Side-chain changes at the interface between a nanobody and a phosphoribosyltransferase

The target was a phosphoribosyltransferase from the Microgenomates group, possibly a single domain of the protein. Its site comprised a loop running from P138 to R143, a nearby stretch including E152 and W154, a helical patch around L167, and outlying polar residues. The structures and binding effects described here, however reasonable they look, were computed and not measured.

The target sequence was: MVSQPIVAATIHDQAFEYYSWNQLGSDVYALAKQLLDDDSRFDRLIALAKGGLAPARALADFLKIDQLSSIQVEFYTGIGQRGQTPVITQSLPVQIKGERVLVFDDIVDSGKTFALASSYLTAHGAAEISTAALIVKPWTKHRPDYAVHTTEAWVIMPNEVRETIELLSQSWREKGDSTASIKRQLRKIGFDPGQVDDFV

The starting nanobody sequence was: EVQLVESGGGLVQAGGSLRLSCAASGFTLDDKIATWYRQAPGKEREWVAAIGPDGTSGYADSVKGRFTISRDNSKNTVYLQMNSLKPEDTAVYYCNVRDDSYDPFGDKYWGQGTQVTVSS

Both chains are numbered sequentially, without an antibody numbering scheme. In the starting model, the binder's CDR1 and CDR2 lay against the target's P138, W139 and K141, framework residues Y37 and W47 met target E152, and CDR3 reached target Q14, K112, W154 and the helical patch. A script chose the mutations, and each variant was compared with the best design so far, the current lead. Mutated positions always belong to the binder.

The first round tested Y102P in CDR3, where the tyrosine rested against target D109. The prediction was essentially unchanged, and the starting design remained the lead. Proline only grazed D109, which suggested that the aromatic ring contributed little in this setting.

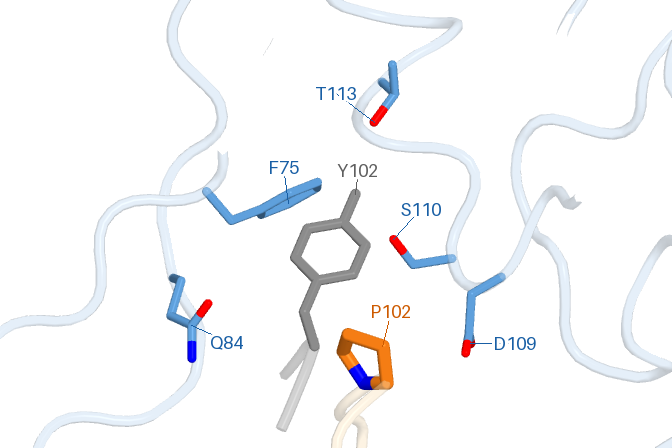
Y102P near target D109, S110 and Q84, with the old side chain in gray, the new one in orange and target residues in blue. These views use one predicted model apiece and draw its polar contacts as dashes; the text goes by what most predictions agree on, which may be fewer bonds.

Round two made P104I, replacing a CDR3 proline that lay against target W154. The variant came out level with the current lead and was not kept. Isoleucine reached target Q14 and L168 as well as W154, but the binder's F105 lost its own contact with W154, so gain and loss may have cancelled.

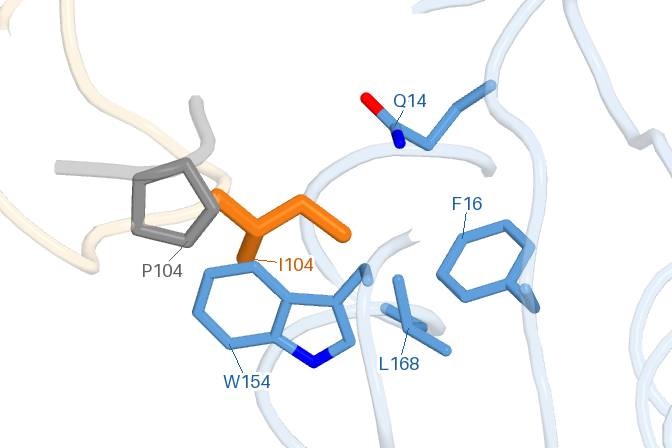
P104I among target Q14, F16, W154 and L168.

In round three, D54E lengthened a CDR2 aspartate that touched target K141. The modelled interface improved, and the variant became the current lead. Glutamate kept the contact and added a salt bridge to K141, probably because its extra methylene brought the carboxylate within reach of the lysine's amino group.

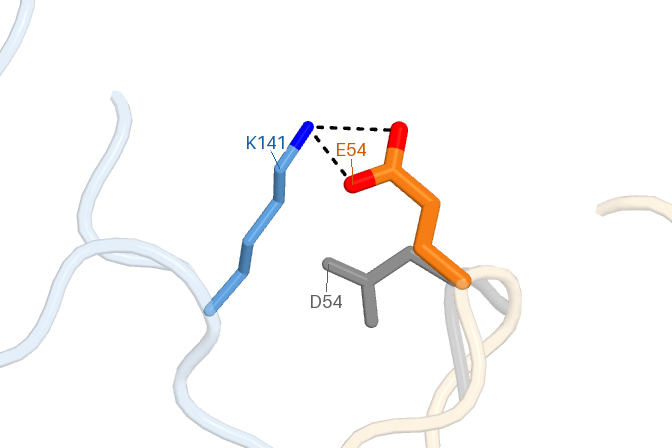
D54E beside target K141.

Round four introduced S57W at a CDR2 serine that only brushed target P138. The variant came out far behind in the prediction and was discarded. It could not be placed reliably on the target, so its contacts were unknown. A likely explanation was that an indole ring had no room so close to the P138 loop.

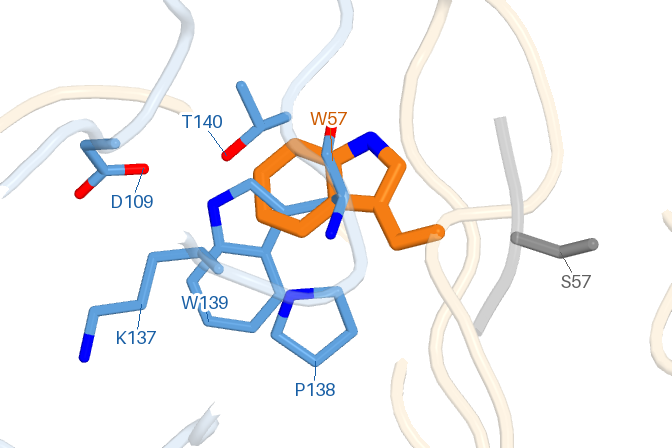
S57W, laid onto the earlier design's pose, near target K137, P138, W139 and T140.

The fifth round tested I33Y in CDR1, where isoleucine sat against target W139. This design was predicted to bind more weakly, and isoleucine stayed. Tyrosine still met W139, while binder W47 gained contacts with target T150 and T151 and binder G58 formed a backbone hydrogen bond with P138. However, E54 no longer lay against K141, so the larger ring may have shifted the binder at some cost to CDR2.

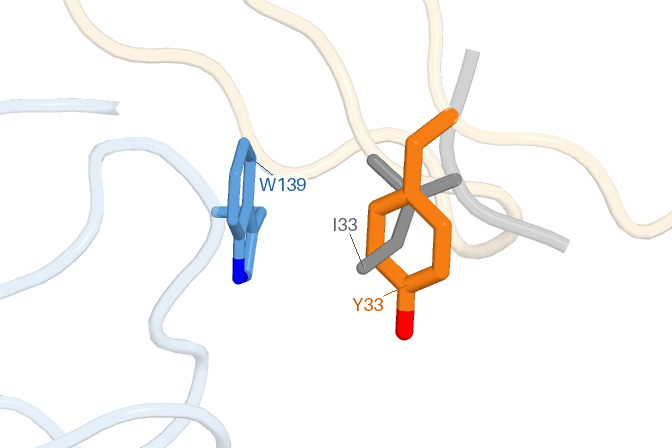
I33Y against target W139.

Round six combined S57F+F105Y. The serine had lightly touched target P138, and the CDR3 phenylalanine had covered target L167, L168 and S171. The pair was far inferior by the score and was dropped. No dependable binding mode emerged. Given the tryptophan result, bulk at position 57 could have been sufficient cause, leaving the effect of the added hydroxyl at 105 unresolved.

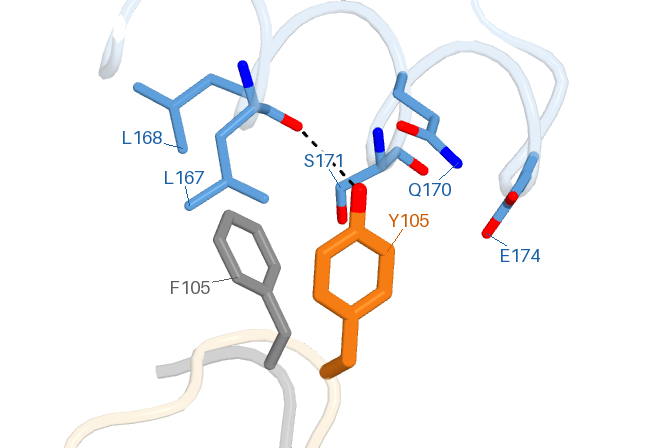
F105Y at target L167, L168 and S171.

Round seven made D30K+K32R in CDR1. D30 had no persistent target contact, and K32 lay near the like-charged target R82. The prediction hardly moved, and the current lead stood. K30 also found no partner and R32 remained near R82, although binder T56 picked up a contact with K141. Both positions appeared peripheral.

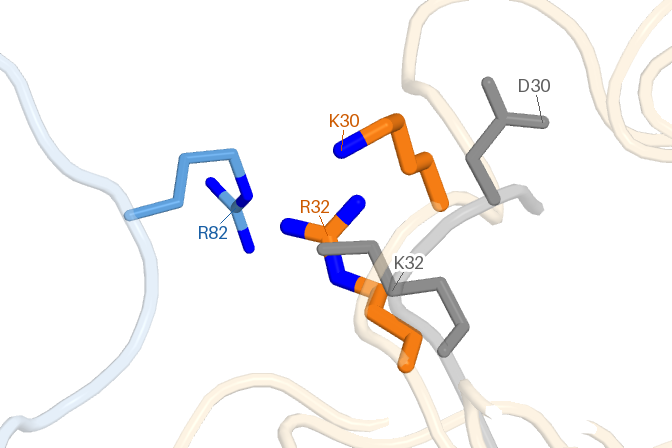
D30K+K32R with target R82.

In round eight, K108Q replaced a CDR3 lysine that hydrogen-bonded to target Q14. The variant came out ahead in the prediction and was carried forward. Glutamine preserved that bond, while binder D100 showed a salt bridge to target K112 and binder Y102 gained a hydrogen bond to W154. The benefit may therefore have come indirectly, from the way the rest of CDR3 settled.

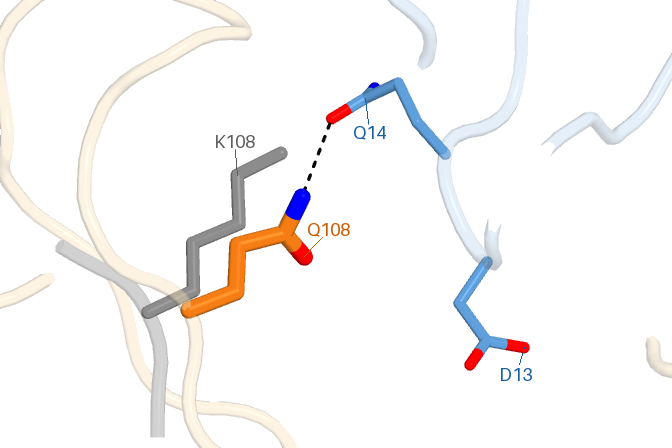
K108Q beside target D13 and Q14.

Round nine paired T56G+Y102P. In the current lead, T56 of CDR2 lay along target W139, T140 and K141, while Y102 contacted target D109, K137 and W154 and made hydrogen bonds to D109, W154 and the backbone of V155. The modelled interface improved, and both mutations were retained. Glycine only skimmed the P138 to K141 loop, and proline made slight contact with target Q84 and W154. Binder D100 also lost its salt bridge and lay near the like-charged D109. These contacts did not explain the gain. Glycine may have relaxed the CDR2 turn, or proline stiffened CDR3, but Y102P had been neutral in an earlier background and T56G was not tested alone.

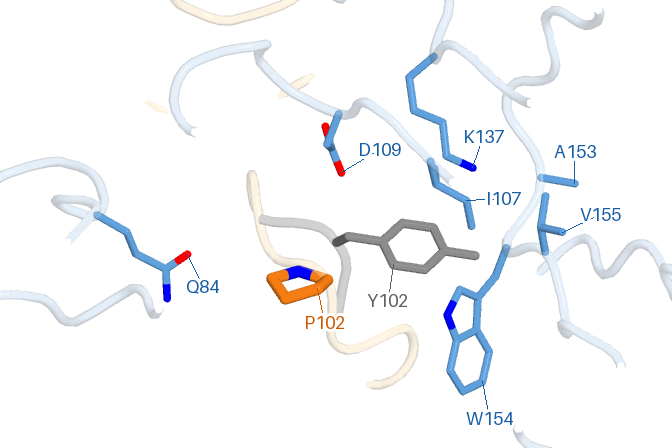
Y102P among target D109, K137, W154 and V155.

Round ten tested G58F at a CDR2 glycine whose backbone hydrogen-bonded to that of target P138. The modelled interface deteriorated sharply, and the mutation was rejected. The variant had no trustworthy placement. Backbone pairing requires a close approach, which a large side chain would plausibly obstruct.

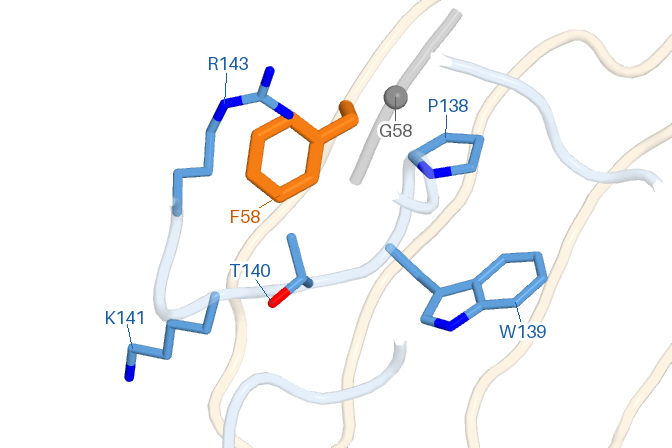
G58F next to target P138, W139, T140 and R143.

Round eleven made D103S+F105L in CDR3. D103 had no lasting contact, whereas F105 rested on target L167, L168 and S171. The score did not separate this variant from the current lead, which was kept. Serine grazed W154, and leucine held L167 and S171 but lost L168. A smaller hydrophobic side chain thus seemed adequate for this patch, at least alongside S103.

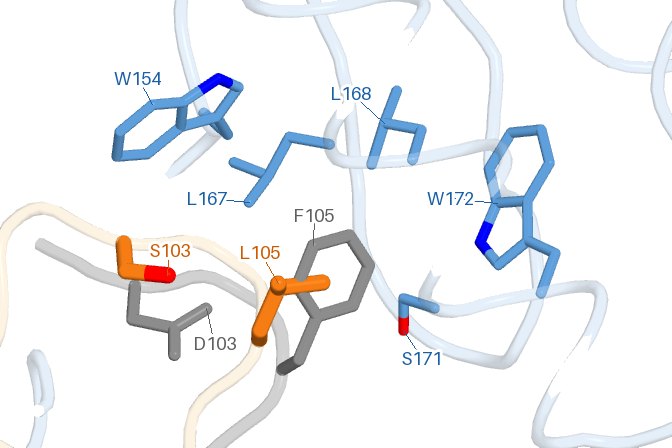
D103S+F105L near target W154, L167, L168 and S171.

In round twelve, K32R was tried alone, at a lysine that had no consistent target contact in the current lead. Predicted binding stayed about the same, and the mutation was not adopted. Arginine lay near target R82, but any repulsion was apparently too weak to matter.

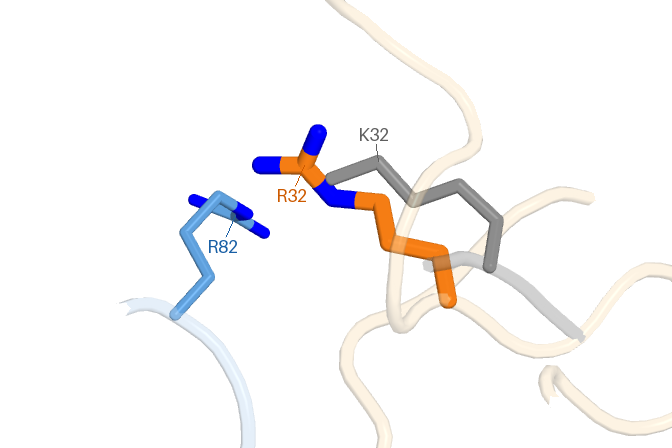
K32R near target R82.

Round thirteen introduced G56P+S57D. The glycine had lightly touched target P138 through K141, and the serine P138 and W139. The design was predicted to bind much more weakly and was abandoned. Its position on the target was uncertain. Proline could have forbidden a backbone conformation open to glycine, or aspartate could have placed extra bulk and charge against the loop; the two effects could not be separated.

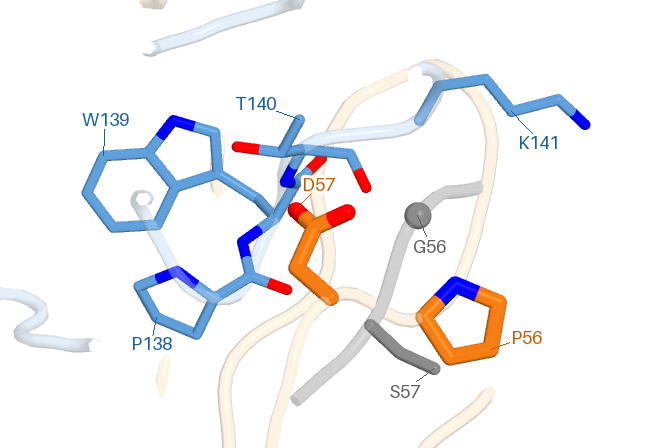
G56P+S57D, laid onto the earlier design's pose, along target P138 to K141.

Round fourteen isolated D103S, at an aspartate without a regular target partner. The result was a virtual tie in the prediction, so the current lead was unchanged. Serine made no stable contact either. This neutrality suggested that it had not been masking a cost of F105L in round eleven.

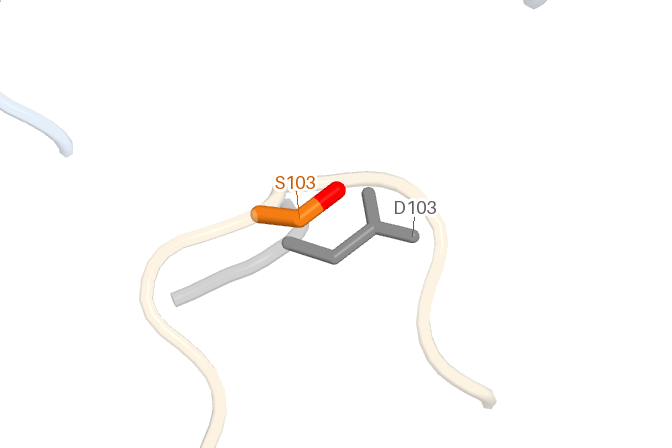
D103S, with no target residue close enough to be drawn.

Round fifteen combined R98K+Q108R in CDR3. R98 formed a salt bridge with target E152, and Q108 hydrogen-bonded to target Q14. The variant was superior by the score and became the current lead. K98 gave up the salt bridge and lay against target W139, while R108 kept the bond to Q14. Binder W47 also gained contact with T150, and binder S57 made a backbone hydrogen bond to R143. A slightly better seating on the loop may have been responsible, though neither mutation could be credited alone. Since arginine was accommodated at 108, the earlier gain from glutamine was unlikely to reflect simple removal of charge.

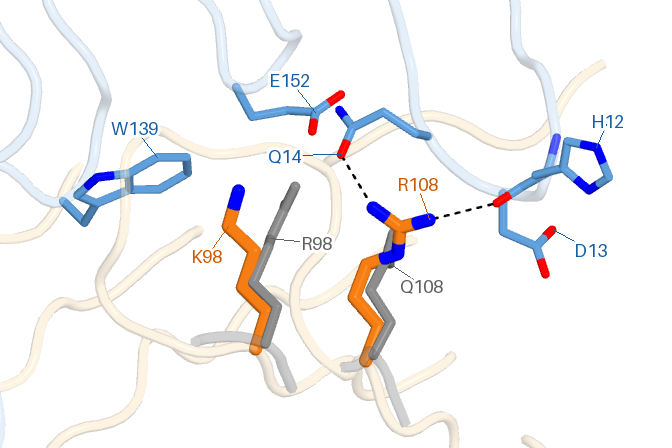
R98K+Q108R with target D13, Q14, W139 and E152.

Round sixteen made G52S+G58R in CDR2. G52 had been in marginal contact with target W139, and G58 paired its backbone with P138. The variant fell far behind in the prediction and was not retained. No credible complex was obtained. As with phenylalanine, a large side chain at 58 probably prevented the close approach to P138, although G52S may have contributed.

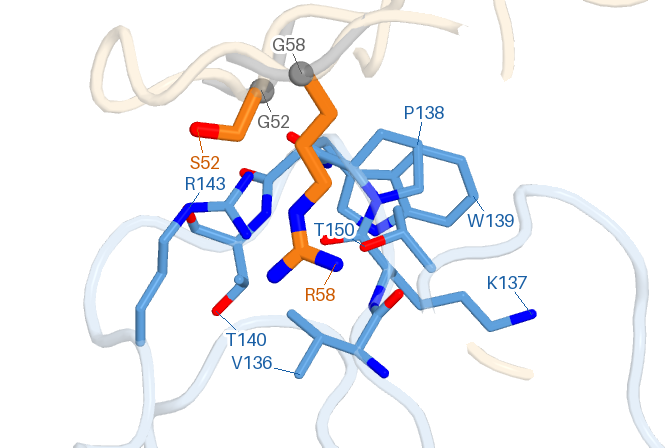
G52S+G58R, laid onto the earlier design's pose, near target P138, W139 and R143.

The best design overall was that of round fifteen, which differed from the start by D54E+T56G+R98K+Y102P+K108R. It came out far ahead of the starting nanobody in the prediction, and its interface was modelled with confidence.

Its sequence was: EVQLVESGGGLVQAGGSLRLSCAASGFTLDDKIATWYRQAPGKEREWVAAIGPEGGSGYADSVKGRFTISRDNSKNTVYLQMNSLKPEDTAVYYCNVKDDSPDPFGDRYWGQGTQVTVSS

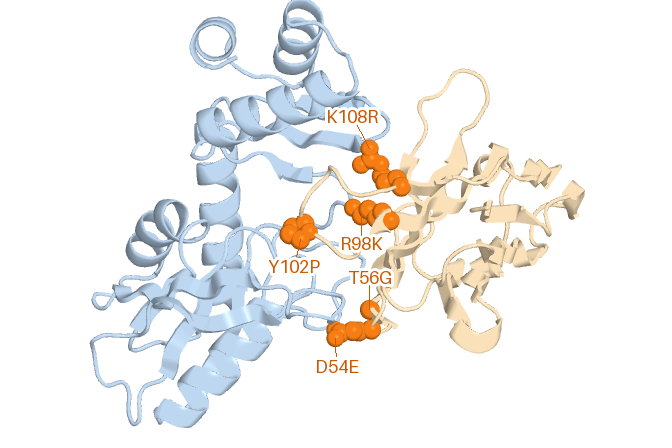
The final complex, with the target in pale blue, the binder in pale orange and side chains that differ from the start as orange spheres.

Taken together, the predictions favored a binder that fitted closely against the target's P138 to R143 loop. That meant small residues at binder positions 56 to 58, with S57 and G58 making backbone hydrogen bonds to R143 and P138. Glutamate was preferred to aspartate at 54, opposite K141, although the final model showed contact there without the salt bridge. Target W139 was met by I33, which was preferred to tyrosine, and by K98. Framework residues Y37 and W47 covered E152, with W47 also reaching P138 and T150, but neither was varied.

In CDR3, the predictions supported P102 and P104 beside target W154, with isoleucine tolerated at 104, and phenylalanine or leucine at 105 on the L167 helix. Position 108 consistently supplied a hydrogen bond to Q14, from glutamine or arginine in the improved designs. The changes tried at 30, 32 and 103 mattered little, and salt bridges from 98 and 100 appeared dispensable. The clearest thing to avoid was added bulk at 57 or 58, since every variant with a larger residue there came out far behind in the prediction.